The target was a bacterial phage tail protein, or possibly one domain of it: MAVGQTAKLVEARHKIGAGTSATVKLQKNGVDITGFTAISVTTTAALTNPADVALAAGDYIQPIVTAVFGTPKNMSFTVALEYVQAGA

The starting binder was a nanobody (VHH) of 125 residues: QVQLVESGGGLVQAGGSLRLSCAASGRTFSILYMGWFRQAPGKEREFVAAITWTNGDTYYADSVKGRFTISRDNAKNTVYLQMNSLKPEDTAVYYCAAAVEFRGSMDDPEGYNYWGQGTQVTVSS

The predicted pose of the binder on its target:
């Protein structure tokens, strides 16, 4: 993310290729993100879009697996950002 | 750091019902998921059901699907196992377990950090 530019995290899209499920949370800078604390990731492609999350330059988003069932394999986990002009 | 206490076991006739409770105490804010396992004499410990703590997704062994229901009350830090249509083969010591770190699958005993001492369920014919 460019210096002086801000963004917001608007949604996550997710699936696994095989198995039953994985549970995933997202953290911003090591702190759990409200609305993204327990995402069920199954073989059905789905999205998670709670309230938007403000991001600043230097912030990082980290997905963390917290549980699995049924030997999940080949997880795809994608986040969507909207960039906004930093300012007034 | 987490203590688990099961209750609700007992003797019941086949076709009957029991509800088990597992009260968690200590550093319960760290719990990721909880589960129930059972062990009959001379057999290995068997997965019964699990629930993810925050979002409440539930998972069951095939042998209990449709008969058993796992649920939670996060305000009381308690997990329940409602057991309906009980059969003599459900006779076992039932153990509650909790995971505070990701170590493995919810159906694997090695996926859990803390265990209760168990409660006996006996189903008579």

The site combined target strand residues, including S21, S40 and the stretch from V65 to F69, with neighboring loop residues such as A38. The nanobody met it with all three complementarity-determining regions (CDRs) and framework residue F47. Residues are numbered sequentially along each chain, not by an antibody scheme.

All structures and outcomes here were computed, and none was measured. Each mutant was made from and compared with the working design, the best sequence up to that point.

## Mutant 1: N55W

N55W was predicted to impair binding severely, and no reliable complex emerged. In CDR2, N55 had rested against target A38 and hydrogen-bonded to its backbone and to target S40. Tryptophan probably could not reproduce these bonds in the space occupied by a small amide.

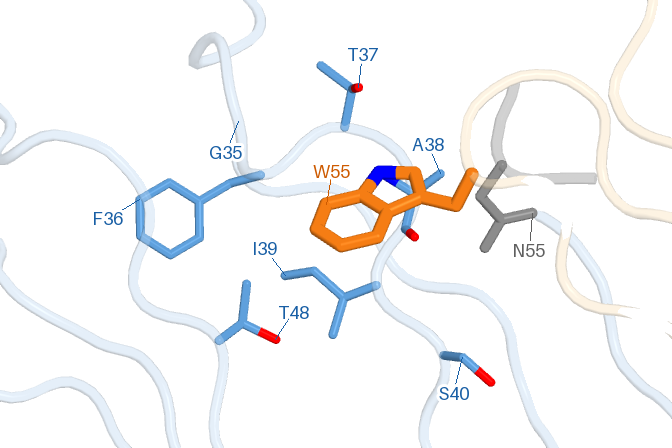
N55W near target A38 and S40, with the old side chain gray, the new one orange and target residues blue. Throughout, dashed lines are the polar contacts of just the one model drawn; the text counts only contacts that most of the models share.

## Mutant 2: G104P

A large predicted loss of binding followed G104P. This CDR3 glycine had only grazed target V68, yet the mutant could not be placed with confidence. Proline restricts the backbone and lacks an amide hydrogen, so it may have disturbed the shape of the loop.

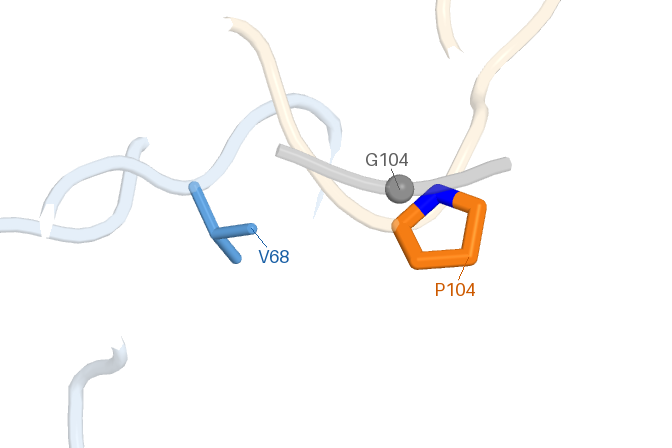
G104P beside target V68.

## Mutant 3: N55Y

N55Y was predicted to impair binding sharply, leaving the binder's position uncertain. Tyrosine can form hydrogen bonds, but its hydroxyl lies beyond a bulky ring, probably too far out to replace the asparagine's bonds to target A38 and S40.

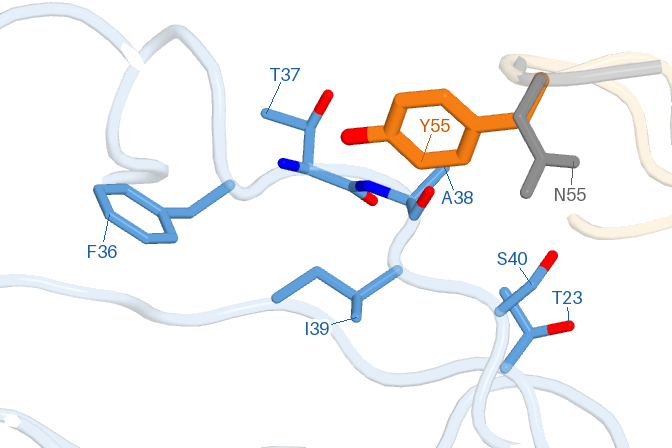
N55Y laid onto the earlier pose, near target A38 and S40.

## Mutant 4: Y59W

With Y59W, binding was predicted to be impaired. In CDR2, Y59 had lain against target S21 and F69 while hydrogen-bonding to S21. Tryptophan kept the packing and extended it to target T20, but lost the bond. The extra surface apparently did not compensate for the missing hydroxyl.

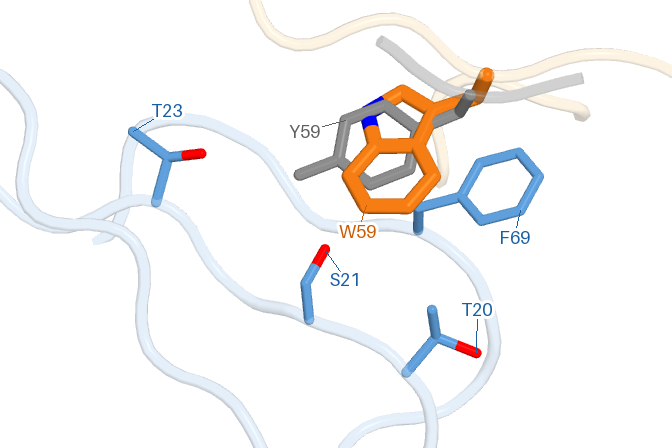
Y59W with target T20, S21, T23 and F69.

## Mutant 5: N55F+S105V

The pair N55F+S105V was predicted to impair binding greatly and gave no dependable complex. Both edits removed polar side chains: N55 had bonded to target A38 and S40, and S105 in CDR3 to the backbone of target V68. Their effects could not be separated, although the result matched those of the other aromatic replacements at 55.

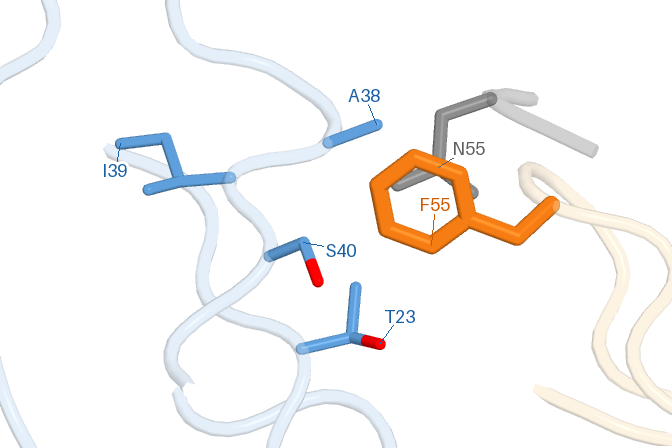
N55F near target T23, A38, I39 and S40.

## Mutant 6: D107E

D107E was predicted to improve binding. The CDR3 aspartate had leaned on target F69, and glutamate preserved that contact while adding a hydrogen bond to the backbone of target G70. One more methylene group probably brought the carboxylate within reach without changing the charge. This mutant became the working design.

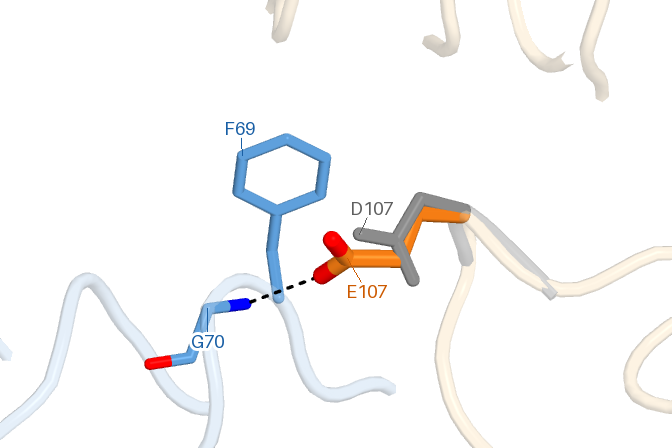
D107E beside target F69 and G70.

## Mutant 7: L32D

Predicted binding was impaired by L32D. In CDR1, leucine had nestled against target T66, whereas aspartate made no lasting contact.

The binder's CDR3 contacts also changed. F102 lost its packing against target V65, T66 and A67, and G104 gained a backbone hydrogen bond with V68. R103 settled against T66, close to the like charge of target K25. A hydrophobic residue at 32 may therefore have helped to support the original CDR3 arrangement.

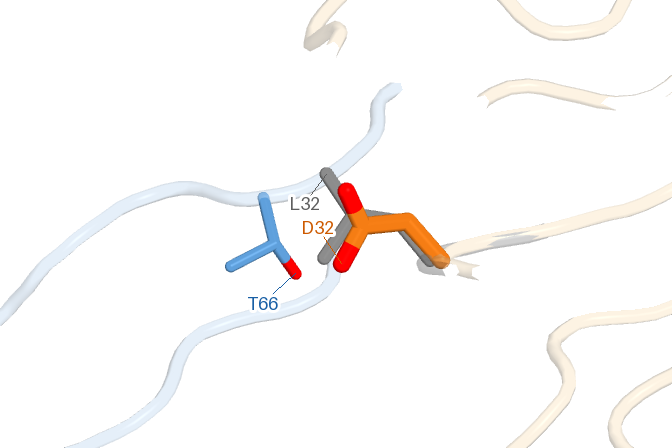
L32D beside target T66.

## Mutant 8: S105P+M106P

S105P+M106P was predicted to impair binding heavily, and the complex could not be modelled convincingly. In the working design, S105 only brushed the target, but its CDR3 neighbor M106 covered target A67, V68 and F69 and shared a backbone hydrogen bond with V68. Consecutive prolines may have distorted this segment, besides removing the long methionine side chain. Neither edit was tested alone.

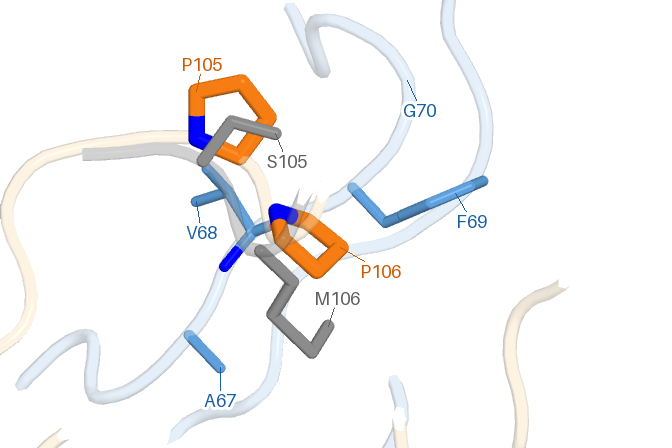
S105P+M106P laid onto the earlier pose, along target A67 to G70.

## Mutant 9: Y33H

For Y33H, the prediction was strongly impaired binding, with no well-defined complex. The CDR1 tyrosine had pressed against target A67. The smaller, more polar histidine may have covered that methyl group poorly, but this contact alone did not explain so large an effect.

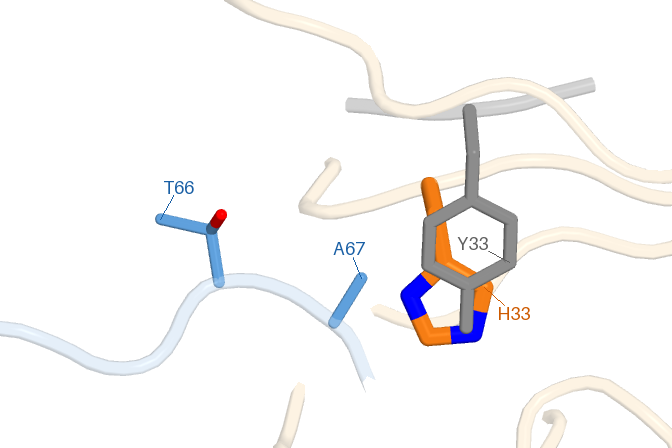
Y33H near target T66 and A67.

## Mutant 10: L32F+E107R

Together, L32F+E107R were predicted to impair binding severely, and the binder had no settled position. The first edit enlarged the side chain facing target T66. The second reversed the charge beside target F69 and removed the carboxylate that had bonded to the G70 backbone. Losing that acceptor was a plausible cause, but this mutant did not isolate it.

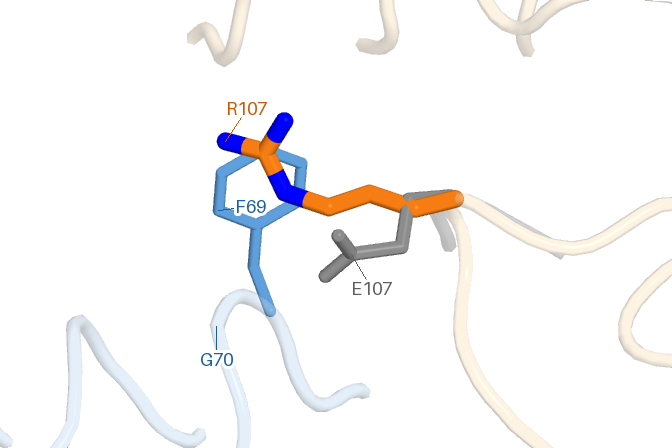
E107R laid onto the earlier pose, beside target F69 and G70.

## Mutant 11: Y59L+E107Y

Y59L+E107Y brought a steep fall in predicted binding and yielded no credible complex. Leucine lacked the ring and hydroxyl that had engaged target F69 and S21, while tyrosine replaced the glutamate bonded to target G70. Both residues had touched F69, and either edit or both could have been responsible.

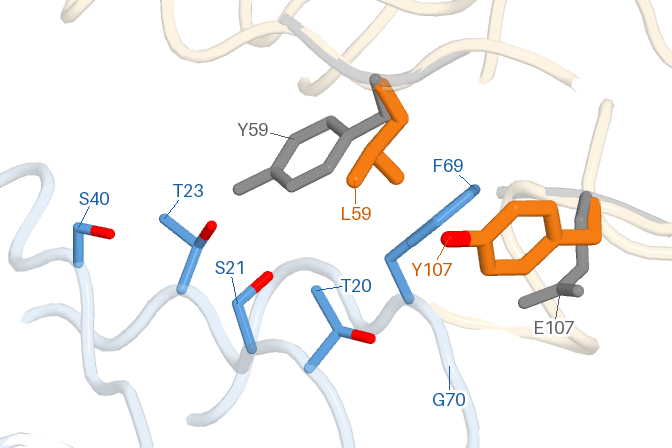
Y59L+E107Y laid onto the earlier pose, near target S21, F69 and G70.

## Mutant 12: T52I

Binding was predicted to improve with T52I. The CDR2 threonine had made only glancing contact with target T23 and A67, whereas isoleucine packed against T23. Its larger, still branched side chain probably filled the space better. Binder T54 lost its packing against target A38, as did M106 against V68, but T52I was carried forward alongside D107E.

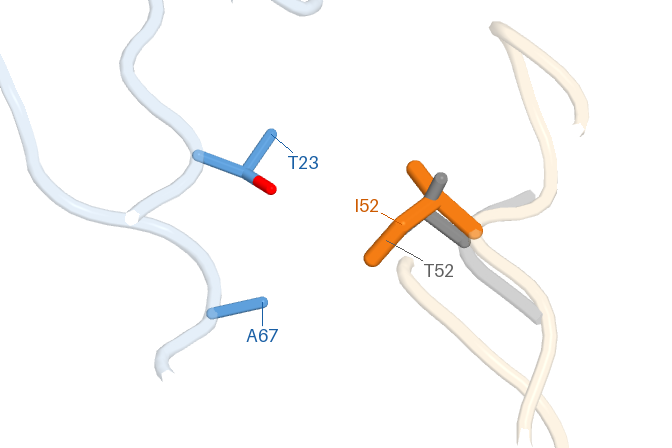
T52I with target T23 and A67.

## Mutant 13: Y59N

Y59N was predicted to impair binding greatly, and no trustworthy placement was found. Asparagine is polar, but was probably too short to reach target S21 and offered no ring to F69. Taken with the milder loss for tryptophan, this suggested that position 59 needed both aromatic bulk and a well-placed hydroxyl.

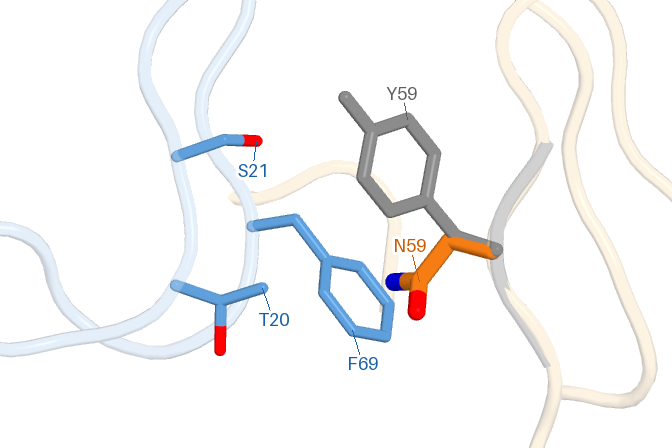
Y59N laid onto the earlier pose, near target T20, S21 and F69.

## Mutant 14: T54Y

T54Y left predicted binding essentially unchanged. The CDR2 threonine now only skimmed target T37 and A38, and tyrosine likewise just brushed A38. This position apparently had room for a ring but gained nothing from it, and the edit was not kept.

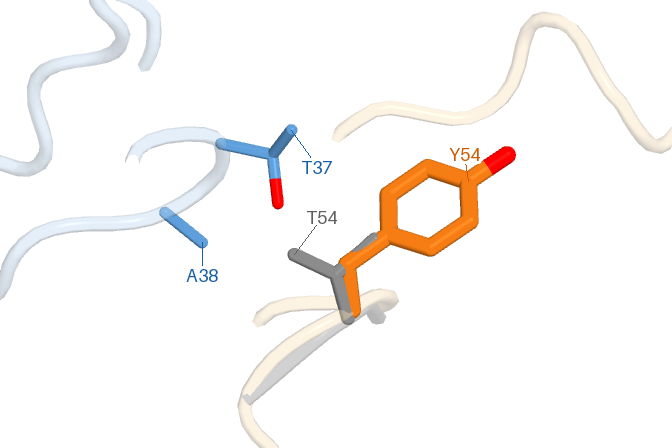
T54Y beside target T37 and A38.

## Mutant 15: F102L

The edit F102L was predicted to impair binding. In CDR3, phenylalanine had spanned the target strand from V65 to V68, but leucine retained only the contact with A67. Hydrophobicity alone seemed insufficient where a broad, flat ring had covered the strand.

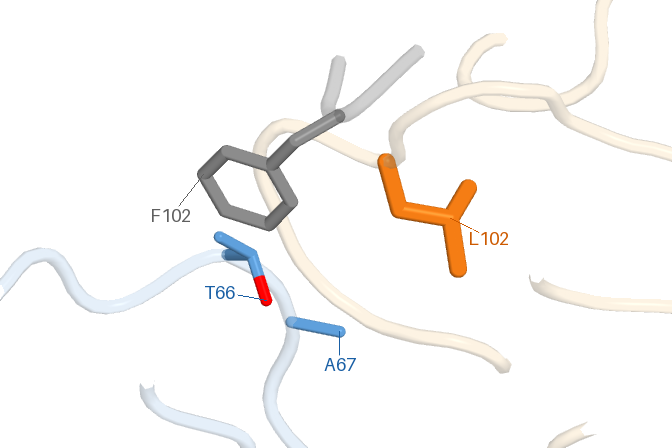
F102L near target T66 and A67, with the old binder laid onto the new pose.

## Mutant 16: T54D+S105A

T54D+S105A was predicted to improve binding. Aspartate turned a marginal contact into a hydrogen bond with target T37. At 105, serine had lightly touched target V68 and F69, and alanine still grazed V68. The new bond offered a likely explanation, although the gain could not be assigned to either edit alone. Both entered the working design.

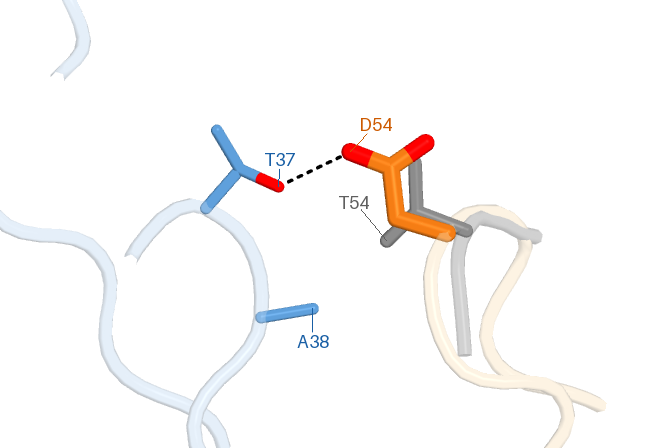
T54D beside target T37 and A38.

## Mutant 17: D57V+E107R

Severely impaired binding was predicted for D57V+E107R, with no reliable model of the complex. Valine could not supply the hydrogen bond from D57 in CDR2 to target S40, and arginine again displaced the glutamate bonded to target G70. With both acidic side chains removed at once, their separate contributions remained unknown.

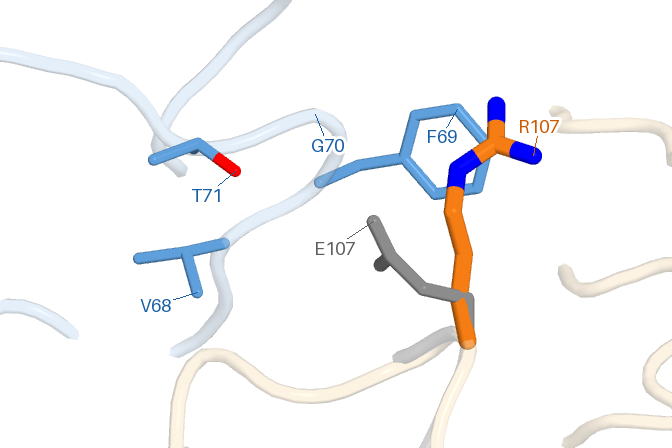
E107R laid onto the earlier pose, near target V68 to T71.

## Mutant 18: L32F

On its own, L32F made little difference to predicted binding and was not retained. Phenylalanine lay against target T66 as leucine had, so either hydrophobic side chain appeared adequate. This pointed to E107R as the likelier source of the loss in mutant 10, although the working design had changed in between.

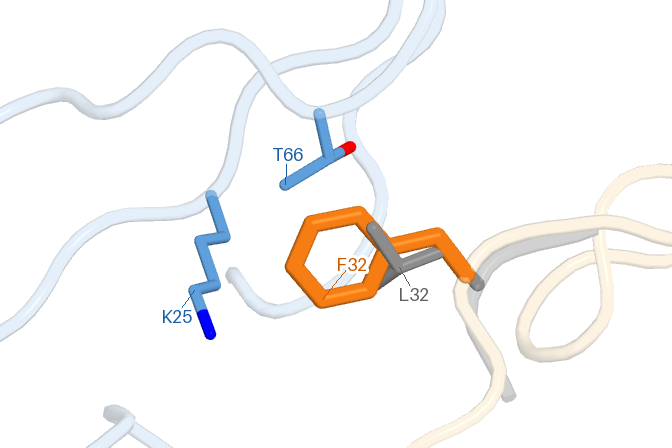
L32F near target K25 and T66.

## The final design

The best design overall was mutant 16, carrying T52I+T54D+S105A+D107E. It was predicted to bind far better than the starting nanobody, though its modelled interface was only moderately certain.

Its sequence was: QVQLVESGGGLVQAGGSLRLSCAASGRTFSILYMGWFRQAPGKEREFVAAIIWDNGDTYYADSVKGRFTISRDNAKNTVYLQMNSLKPEDTAVYYCAAAVEFRGAMEDPEGYNYWGQGTQVTVSS

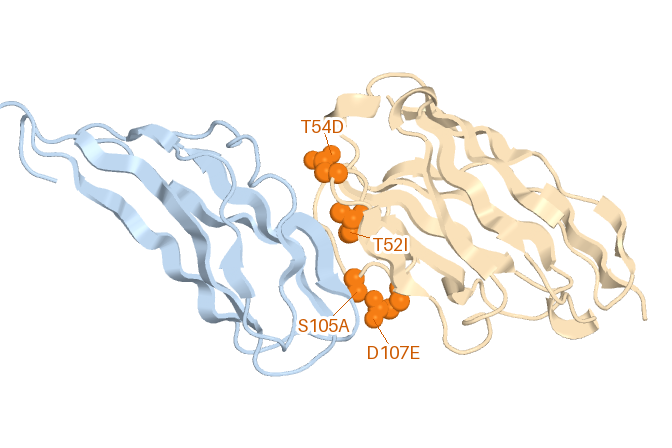
The final complex, with the target pale blue, the binder pale orange and side chains that differ from the start as orange spheres.

## What the target wanted from a binder

The predictions favored broad nonpolar coverage of the target strand from V65 to F69. Binder F102 lay along it, Y33 covered A67, and leucine or phenylalanine at 32 met T66. M106 contacted A67 and F69 and paired with the V68 backbone, while the untested F47 also rested on F69. Nearby, isoleucine at 52 suited target T23.

Around this patch, the predictions favored polar groups of the right reach: Y59 for target S21, N55 for the A38 backbone and E107 for the G70 backbone. D54 bonded to target T37 and D57 to S40, but the evidence for those two residues, and for the small A105, came only from paired edits.

The predictions argued against aromatic residues at 55, proline at 104, aspartate at 32, histidine at 33, leucine at 102 and each tested replacement of Y59. Combinations containing prolines at 105 and 106, or arginine or tyrosine at 107, were also disfavored. Overall, the models preferred modest changes that added a contact while preserving the aromatic core and the shape of CDR3.